# A nanobody interface with Ubc9

The target is the SUMO-conjugating enzyme Ubc9 from Dictyostelium discoideum.

Target sequence: MAGISSARLSEERKNWRRDHPYGFFARPSTNTDGSLNLYVWNCGIPGKTKTNWEGGVYPLIMEFTEDYPSKPPKCRFPKDFFHPNVYPSGTVCLSILNEEADWKPSVTIKTVLLGIQDLLDNPNPKSPAQQLPIHLFLTNKEEYDKKVKAQSKVYPPPQ

Starting nanobody, numbered sequentially along the chain: QLQLQESGPGLVKPSETLSLTCTVSGGSVSIRGYFSSWIRQPPGKGLEWIGHIFHTGVTDYNPSLKNRVTISVDTSKNQFSLKLSSVTAADTAVYYCARLSFQSSASDSRGQGTLVTVSS

This is the structural model for those sequences.
Amino acid sequence: MAGISSARLSEERKNWRRDHPYGFFARPSTNTDGSLNLYVWNCGIPGKTKTNWEGGVYPLIMEFTEDYPSKPPKCRFPKDFFHPNVYPSGTVCLSILNEEADWKPSVTIKTVLLGIQDLLDNPNPKSPAQQLPIHLFLTNKEEYDKKVKAQSKVYPPPQ
Amino acid sequence: QLQLQESGPGLVKPSETLSLTCTVSGGSVSIRGYFSSWIRQPPGKGLEWIGHIFHTGVTDYNPSLKNRVTISVDTSKNQFSLKLSSVTAADTAVYYCARLSFQSSASDSRGQGTLVTVSS
């Protein structure tokens, strides 16, 4: 029978299909037999308009466990994604994703994706996760902005 | 200073719709980095989230309350609202509105709460 985690994820999928923020996508992966894997989601986060992130749709993988929603998902951009709060592995460092900090069961897939979108152009210098991006953010904003704009072209909207 | 104030009837009859409004002062109801939320605490129980509304107008509702919850925002009045339909005694609770941060709970704000009793 479906457990608490799979029931919650199934409802969040239904809600996402009914209503989701413009320009985002979020889709459970498909197993080789064609069934859905509700524990791994392929997502896309658009850069906000009027920011250097605009024009990009950034791929993100959300990995859930059977402890969801008591425990947060792990959220990953591609390896070496340029952002001060993203580890070299791609793992996003955000307090609402941290079980030891601000994670709450009320935090949903929509909350996570919108929060990560906000993080893109509002980096948190108190939680650096990648040395070059944080160094540039603090000491050479012109070069930082150049790298952000270049990255937006690496990740165009899917066709 | 940001303040949130709940308003609405304190008594609602079973099967009717509970309707509350949160008035935001000292800041905008719709602002980057934050989302608006309704939370409740039934007598003798912990806090239960009801739903969120984001600055985009997108909503997100607790699945245990699905199909009964509507949250909306009125930016011209700097307010957001809750409607909970088909109420029963189980919906008796202190209802809170909140503005929650994506990055840090230290930036969260919550109203003082209003008791709503569902009773004949």

Every structure and outcome here reflects a computed prediction of the interface, not a laboratory measurement.

## CDR3 and its neighbouring loops

Problem: Binder Q103, in CDR3, hydrogen-bonds to the backbone of target N122 and, through its own backbone, to target S95. Binder D108 grazes target K104. Do Q103->Y and D108->Q damage the interface?

Solution: Yes, predicted binding suffers greatly, so the starting design remains our reference, the best so far. The variant has no reliable pose. Tyrosine may be too bulky here, but either mutation could be responsible.

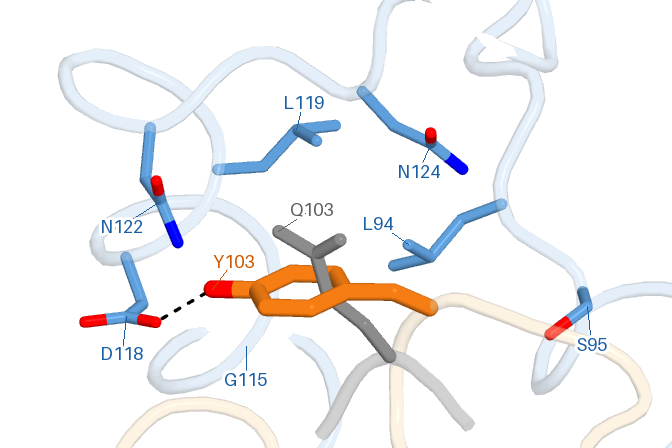
Q103->Y near target S95, N122 and N124, with the old side chain gray, the new one orange and target residues blue. These views use one predicted model apiece and draw its polar contacts as dashes; a bond that most other predictions lack is treated as absent in the text.

Problem: Binder R32 lies against target K48 and forms a salt bridge with D121. Binder F102 rests on target T111, L114, G115 and D118, and binder S105 hydrogen-bonds to target D102. Is the binder improved by R32->A, F102->Y and S105->H?

Solution: It appears not; predicted binding worsens sharply. No dependable pose shows why, though an added hydroxyl at 102 or a ring at 105 could crowd a close fit.

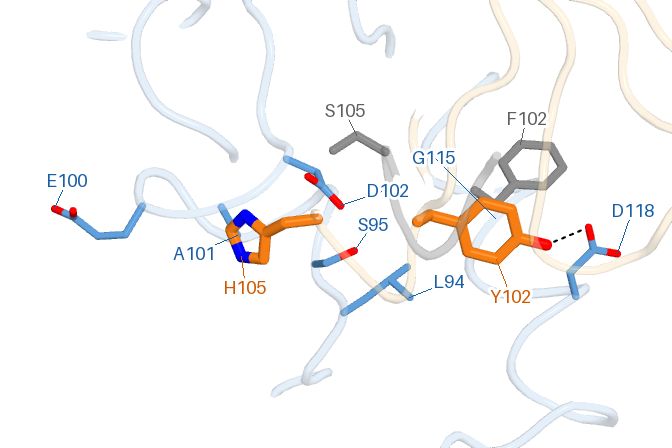
F102->Y and S105->H beside target S95, D102, G115 and D118.

Problem: Binder H55 brushes target K48, binder S104 brushes target S95 and D102, and binder Q103 bonds to S95 and N122. Are H55->S, Q103->N and S104->K likely to strengthen binding?

Solution: No, they are predicted to be neutral, and the reference stays. S55 finds no steady partner, N103 hydrogen-bonds to target N124, and K104 lies against target D102 while its backbone bonds to S95. Binder S105 loses its bonds to D102, so gains and losses may cancel.

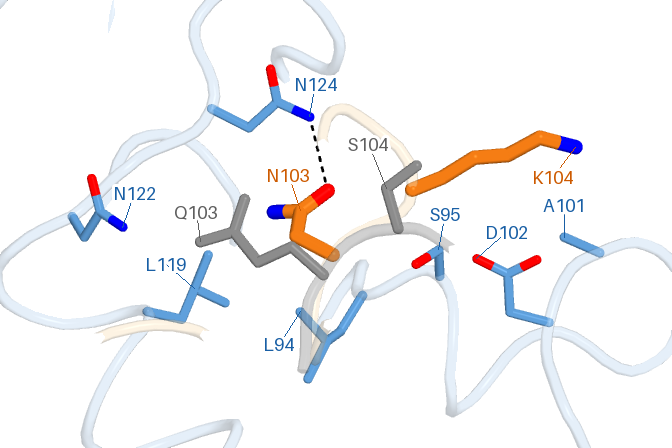
Q103->N and S104->K with target S95, D102, N122 and N124.

Problem: Binder V58, in CDR2, sits against target P21 and K110, while binder Q103 links target S95 and N122. Can you tell whether V58->S and Q103->G damage the interface?

Solution: Yes, binding is expected to suffer badly, and the binder cannot be placed with confidence. Serine offers less nonpolar surface, while glycine removes a side chain and loosens the backbone; either could matter.

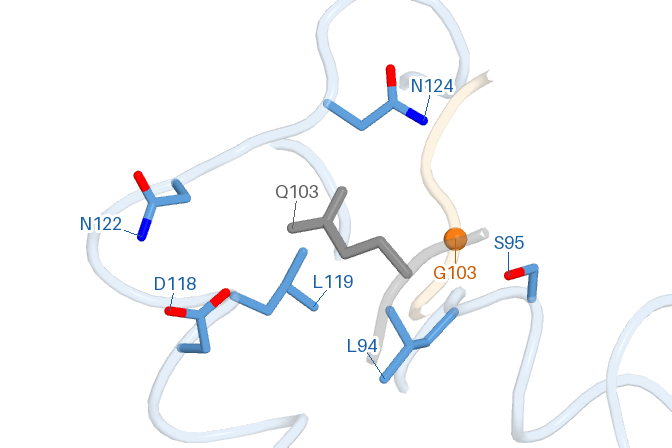
Q103->G among target L94, S95, N122 and N124.

Problem: Binder F54 covers target K110, T111 and L114. Binder L100 has no lasting contact, and S104 only skims target S95 and D102. Is the binder improved by F54->Y, L100->E and S104->N?

Solution: It appears not; modelled binding is far worse, with no trustworthy pose. A hydroxyl may suit the patch around L114 poorly, or a charge at 100 may disturb CDR3, but we cannot separate the effects.

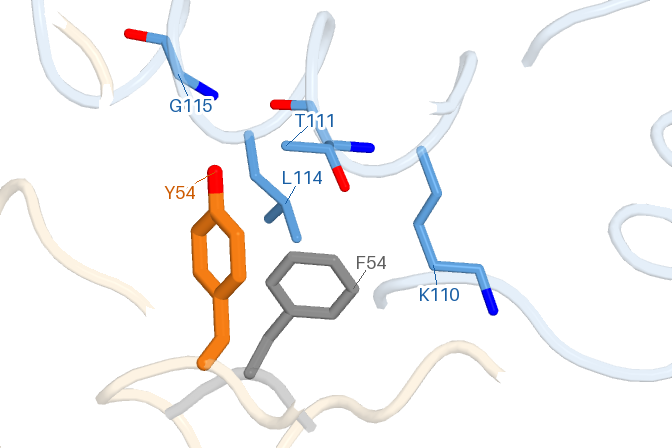
F54->Y facing target K110, T111, L114 and G115.

## CDR1 beside target K48 and D121

Problem: Binder R32 pairs with target D121 but also sits near the positive K48. Binder Q103 bonds to target S95 and N122. Are R32->E and Q103->W likely to strengthen binding?

Solution: No, they are predicted to weaken it greatly, leaving the pose uncertain. Glutamate could trade repulsion from K48 for repulsion from D121, and a large ring at 103 is again suspect.

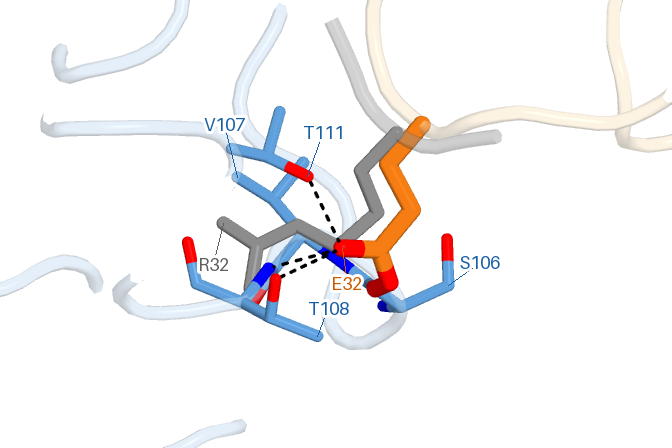
R32->E, with the old binder laid onto the new pose and target S106, V107, T108 and T111 drawn.

Problem: Binder S28 and S30 make no steady target contact, while R32 meets both target K48 and D121. Do S28->P, S30->L and R32->G damage the interface?

Solution: No, predicted binding benefits, and this variant becomes the reference. None of the new residues holds on to the target. Relief from repulsion by K48 may outweigh the lost salt bridge, or proline and glycine may favor a useful loop shape. The credit belongs to the set.

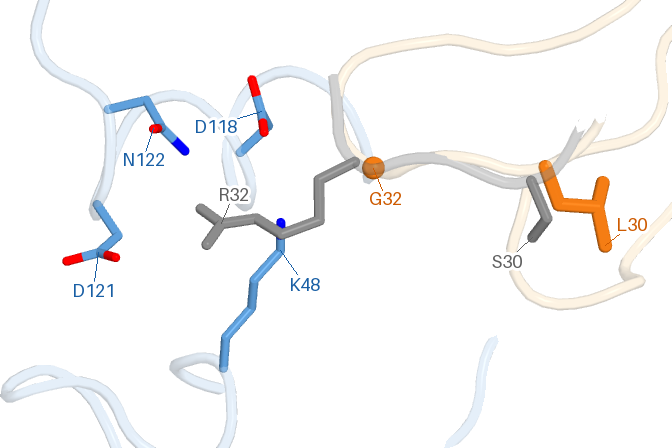
R32->G and S30->L with target K48, D118, D121 and N122.

## CDR2 between target P21 and K48

Problem: In this reference, binder V58 nestles against target H20, P21 and K110. Is the binder improved by V58->I?

Solution: It appears not; predicted binding hardly changes, and valine stays. I58 keeps only P21 of those partners, while elsewhere backbone hydrogen bonds appear and some packing disappears. A slightly larger nonpolar side chain seems tolerated without adding anything.

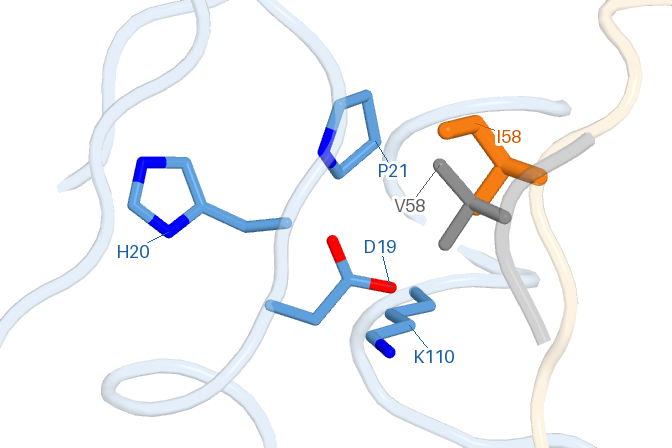
V58->I beside target D19, H20, P21 and K110.

Problem: Take the same binder valine, against target H20, P21 and K110. Is V58->N likely to strengthen binding?

Solution: No, it is expected to weaken it. N58 still touches P21 and even hydrogen-bonds to target D19. An amide must give up water to enter an interface, and the new bond probably fails to repay that cost beside a nonpolar proline ring.

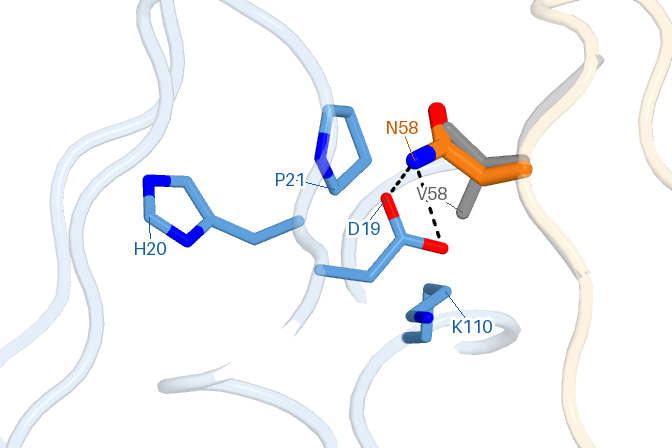
V58->N beside target D19, H20, P21 and K110.

Problem: Binder H55 has no steady target partner in the reference. Would you say H55->S damages the interface?

Solution: No, it is predicted to benefit binding and joins the reference. S55 hydrogen-bonds to target K48, binder T56 settles against that lysine, and binder V58 reaches target L114, although some contacts with target S106, K110 and T111 go. The small hydroxyl side chain plausibly lets CDR2 approach K48. Alongside Q103->N and S104->K it makes no such bond, so context seems to matter.

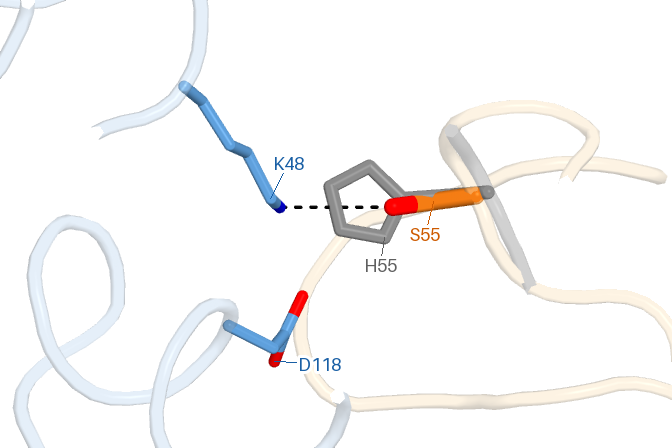
H55->S near target K48 and D118, with the old binder laid onto the new pose.

## CDR1 and CDR2 around target D118

Problem: Binder I31 has no steady target contact, and G32 lightly touches target D118 and N122. Is the binder improved by I31->V and G32->R?

Solution: It appears not; computed binding worsens. R32 regains its salt bridge with target D121 but again approaches K48, which loses its contacts with binder S55 and T56. Arginine may disrupt that arrangement, though its effect is not isolated.

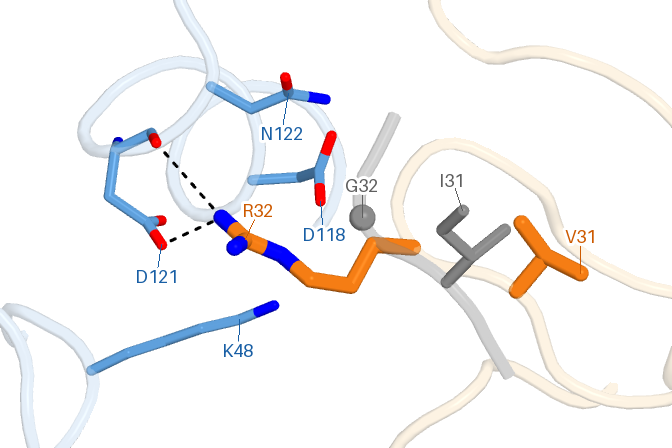
G32->R and I31->V with target K48, D118, D121 and N122.

Problem: Binder G32 skims target D118 and N122, binder T56 leans on target K48, and the backbone of binder S104 bonds to target S95. Are G32->R, T56->D and S104->D likely to strengthen binding?

Solution: No, predicted binding weakens. R32 forms salt bridges with target D118 and D121, yet sits near K48 again. D56 merely grazes target L114, and the hydrogen bonds from binder 55, 59 and 104 vanish. New salt bridges apparently cannot offset those losses.

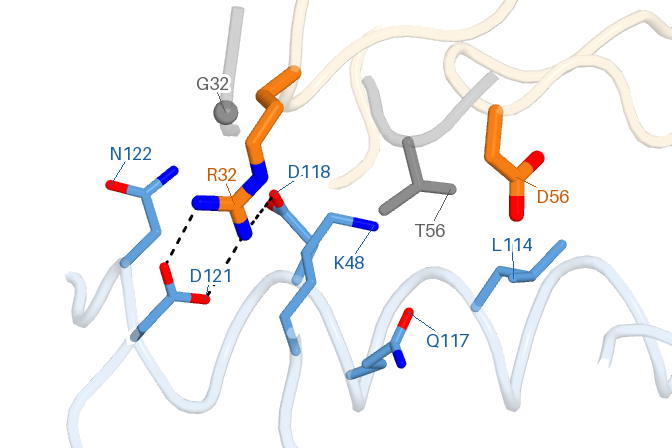
G32->R and T56->D with target K48, L114, D118 and D121.

## CDR3 at target D102

Problem: Binder S105 hydrogen-bonds to target D102 through both backbone and side chain. Does S105->E damage the interface?

Solution: Yes, predicted binding suffers severely. E105 presses against D102 without either bond, putting two negative charges together, and the CDR2 contacts with target K48 also go. This mutation stands alone, and replacing a hydrogen-bond donor with a repelling carboxylate is the likely reason for the loss.

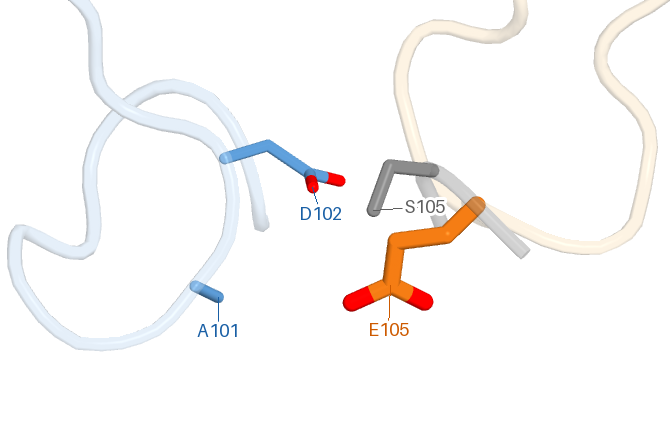
S105->E next to target A101 and D102.

## Along the edges of the loops

Problem: Binder V58 now rests on target P21 and L114, and the backbone of binder T59 bonds to target K110. Is the binder improved by V58->L and T59->W?

Solution: It appears not; modelled binding is much worse. L58 keeps both partners and adds target F24, and W59 retains the backbone bond. Binder F102 loses target I96 and binder S104 loses its bond to S95, so extra bulk may shift the binder. The contacts do not readily explain so large a drop.

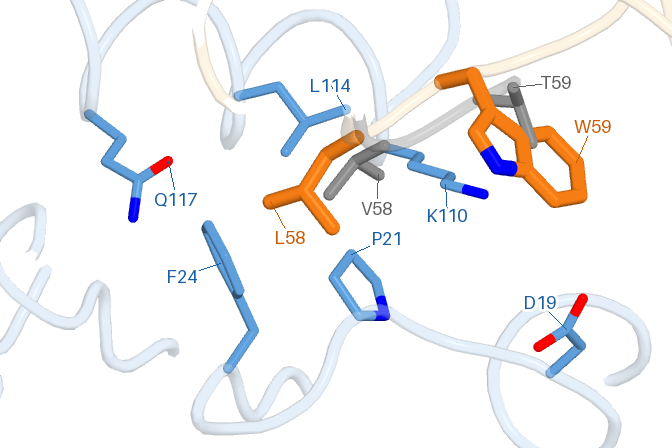
V58->L and T59->W with target P21, F24, K110 and L114.

Problem: Neither binder I31, in CDR1, nor G57, in CDR2, maintains a target contact. Are I31->T and G57->L likely to strengthen binding?

Solution: Yes, predicted binding improves, and both enter the reference. Neither new residue steadily touches the target, so contacts offer no explanation. An effect on loop shape is possible.

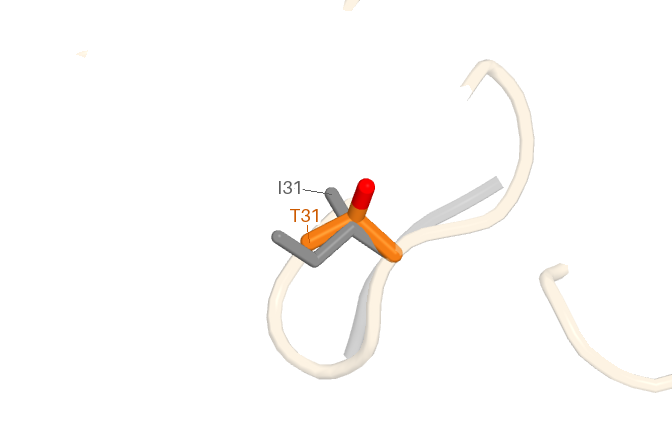
I31->T, with no target residue close enough to draw.

Problem: Binder Y34 just reaches target D118, and binder S104 now only brushes target S95 and D102. Can you tell whether Y34->N and S104->N damage the interface?

Solution: Yes, binding is predicted to suffer heavily, and the reference stands. Both asparagines keep the same faint contacts, while binder Q103 slips off target N124 and new bonds form elsewhere. That explains little; perhaps the tyrosine supports the binder's own loops.

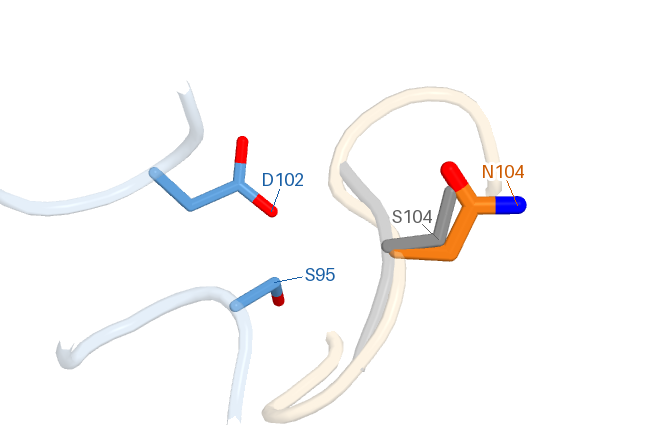
S104->N near target S95 and D102.

## The whole interface

The best design carries S28->P, S30->L, I31->T, R32->G, H55->S and G57->L. It is predicted to bind far better than the start, with a confidently modelled interface.

Final sequence: QLQLQESGPGLVKPSETLSLTCTVSGGPVLTGGYFSSWIRQPPGKGLEWIGHIFSTLVTDYNPSLKNRVTISVDTSKNQFSLKLSSVTAADTAVYYCARLSFQSSASDSRGQGTLVTVSS

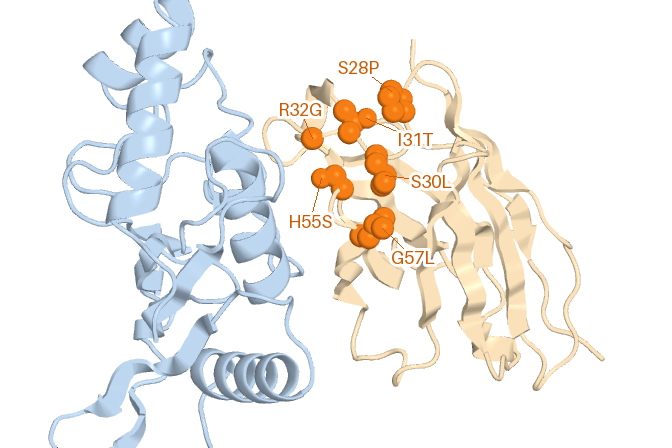
The final complex, with the target pale blue, the binder pale orange and side chains that differ from the start as orange spheres.

What does this target want? The predictions favor a nonpolar centre around target L114, with binder F54 also covering target T111, binder V58 reaching P21, and binder F102 spanning I96, G115 and D118. Position 58 prefers a compact hydrophobic side chain: isoleucine is tolerated, while asparagine fares worse.

Around that centre, they favor precise hydrogen bonds. In CDR2, a small S55 bonds to target K48 with T56 alongside, and binder D60 bonds to target T108 and T111. In CDR3, Q103 offers an amide to target N122, and S105 a hydroxyl to target D102. The backbones of binder G33 and T59 engage target D118 and K110 respectively, and those of F102 and Q103 engage target S95.

Most clearly, the predictions disfavor a negative charge at binder 105. More tentatively, since these mutations come in combinations, they disfavor arginine at 32, large rings or glycine at 103, tyrosine at 54 or 102, added bulk across 58 and 59, and asparagines at 34 and 104. They also favor some loop mutations that make no steady target contact, so positions beside the interface deserve attention too.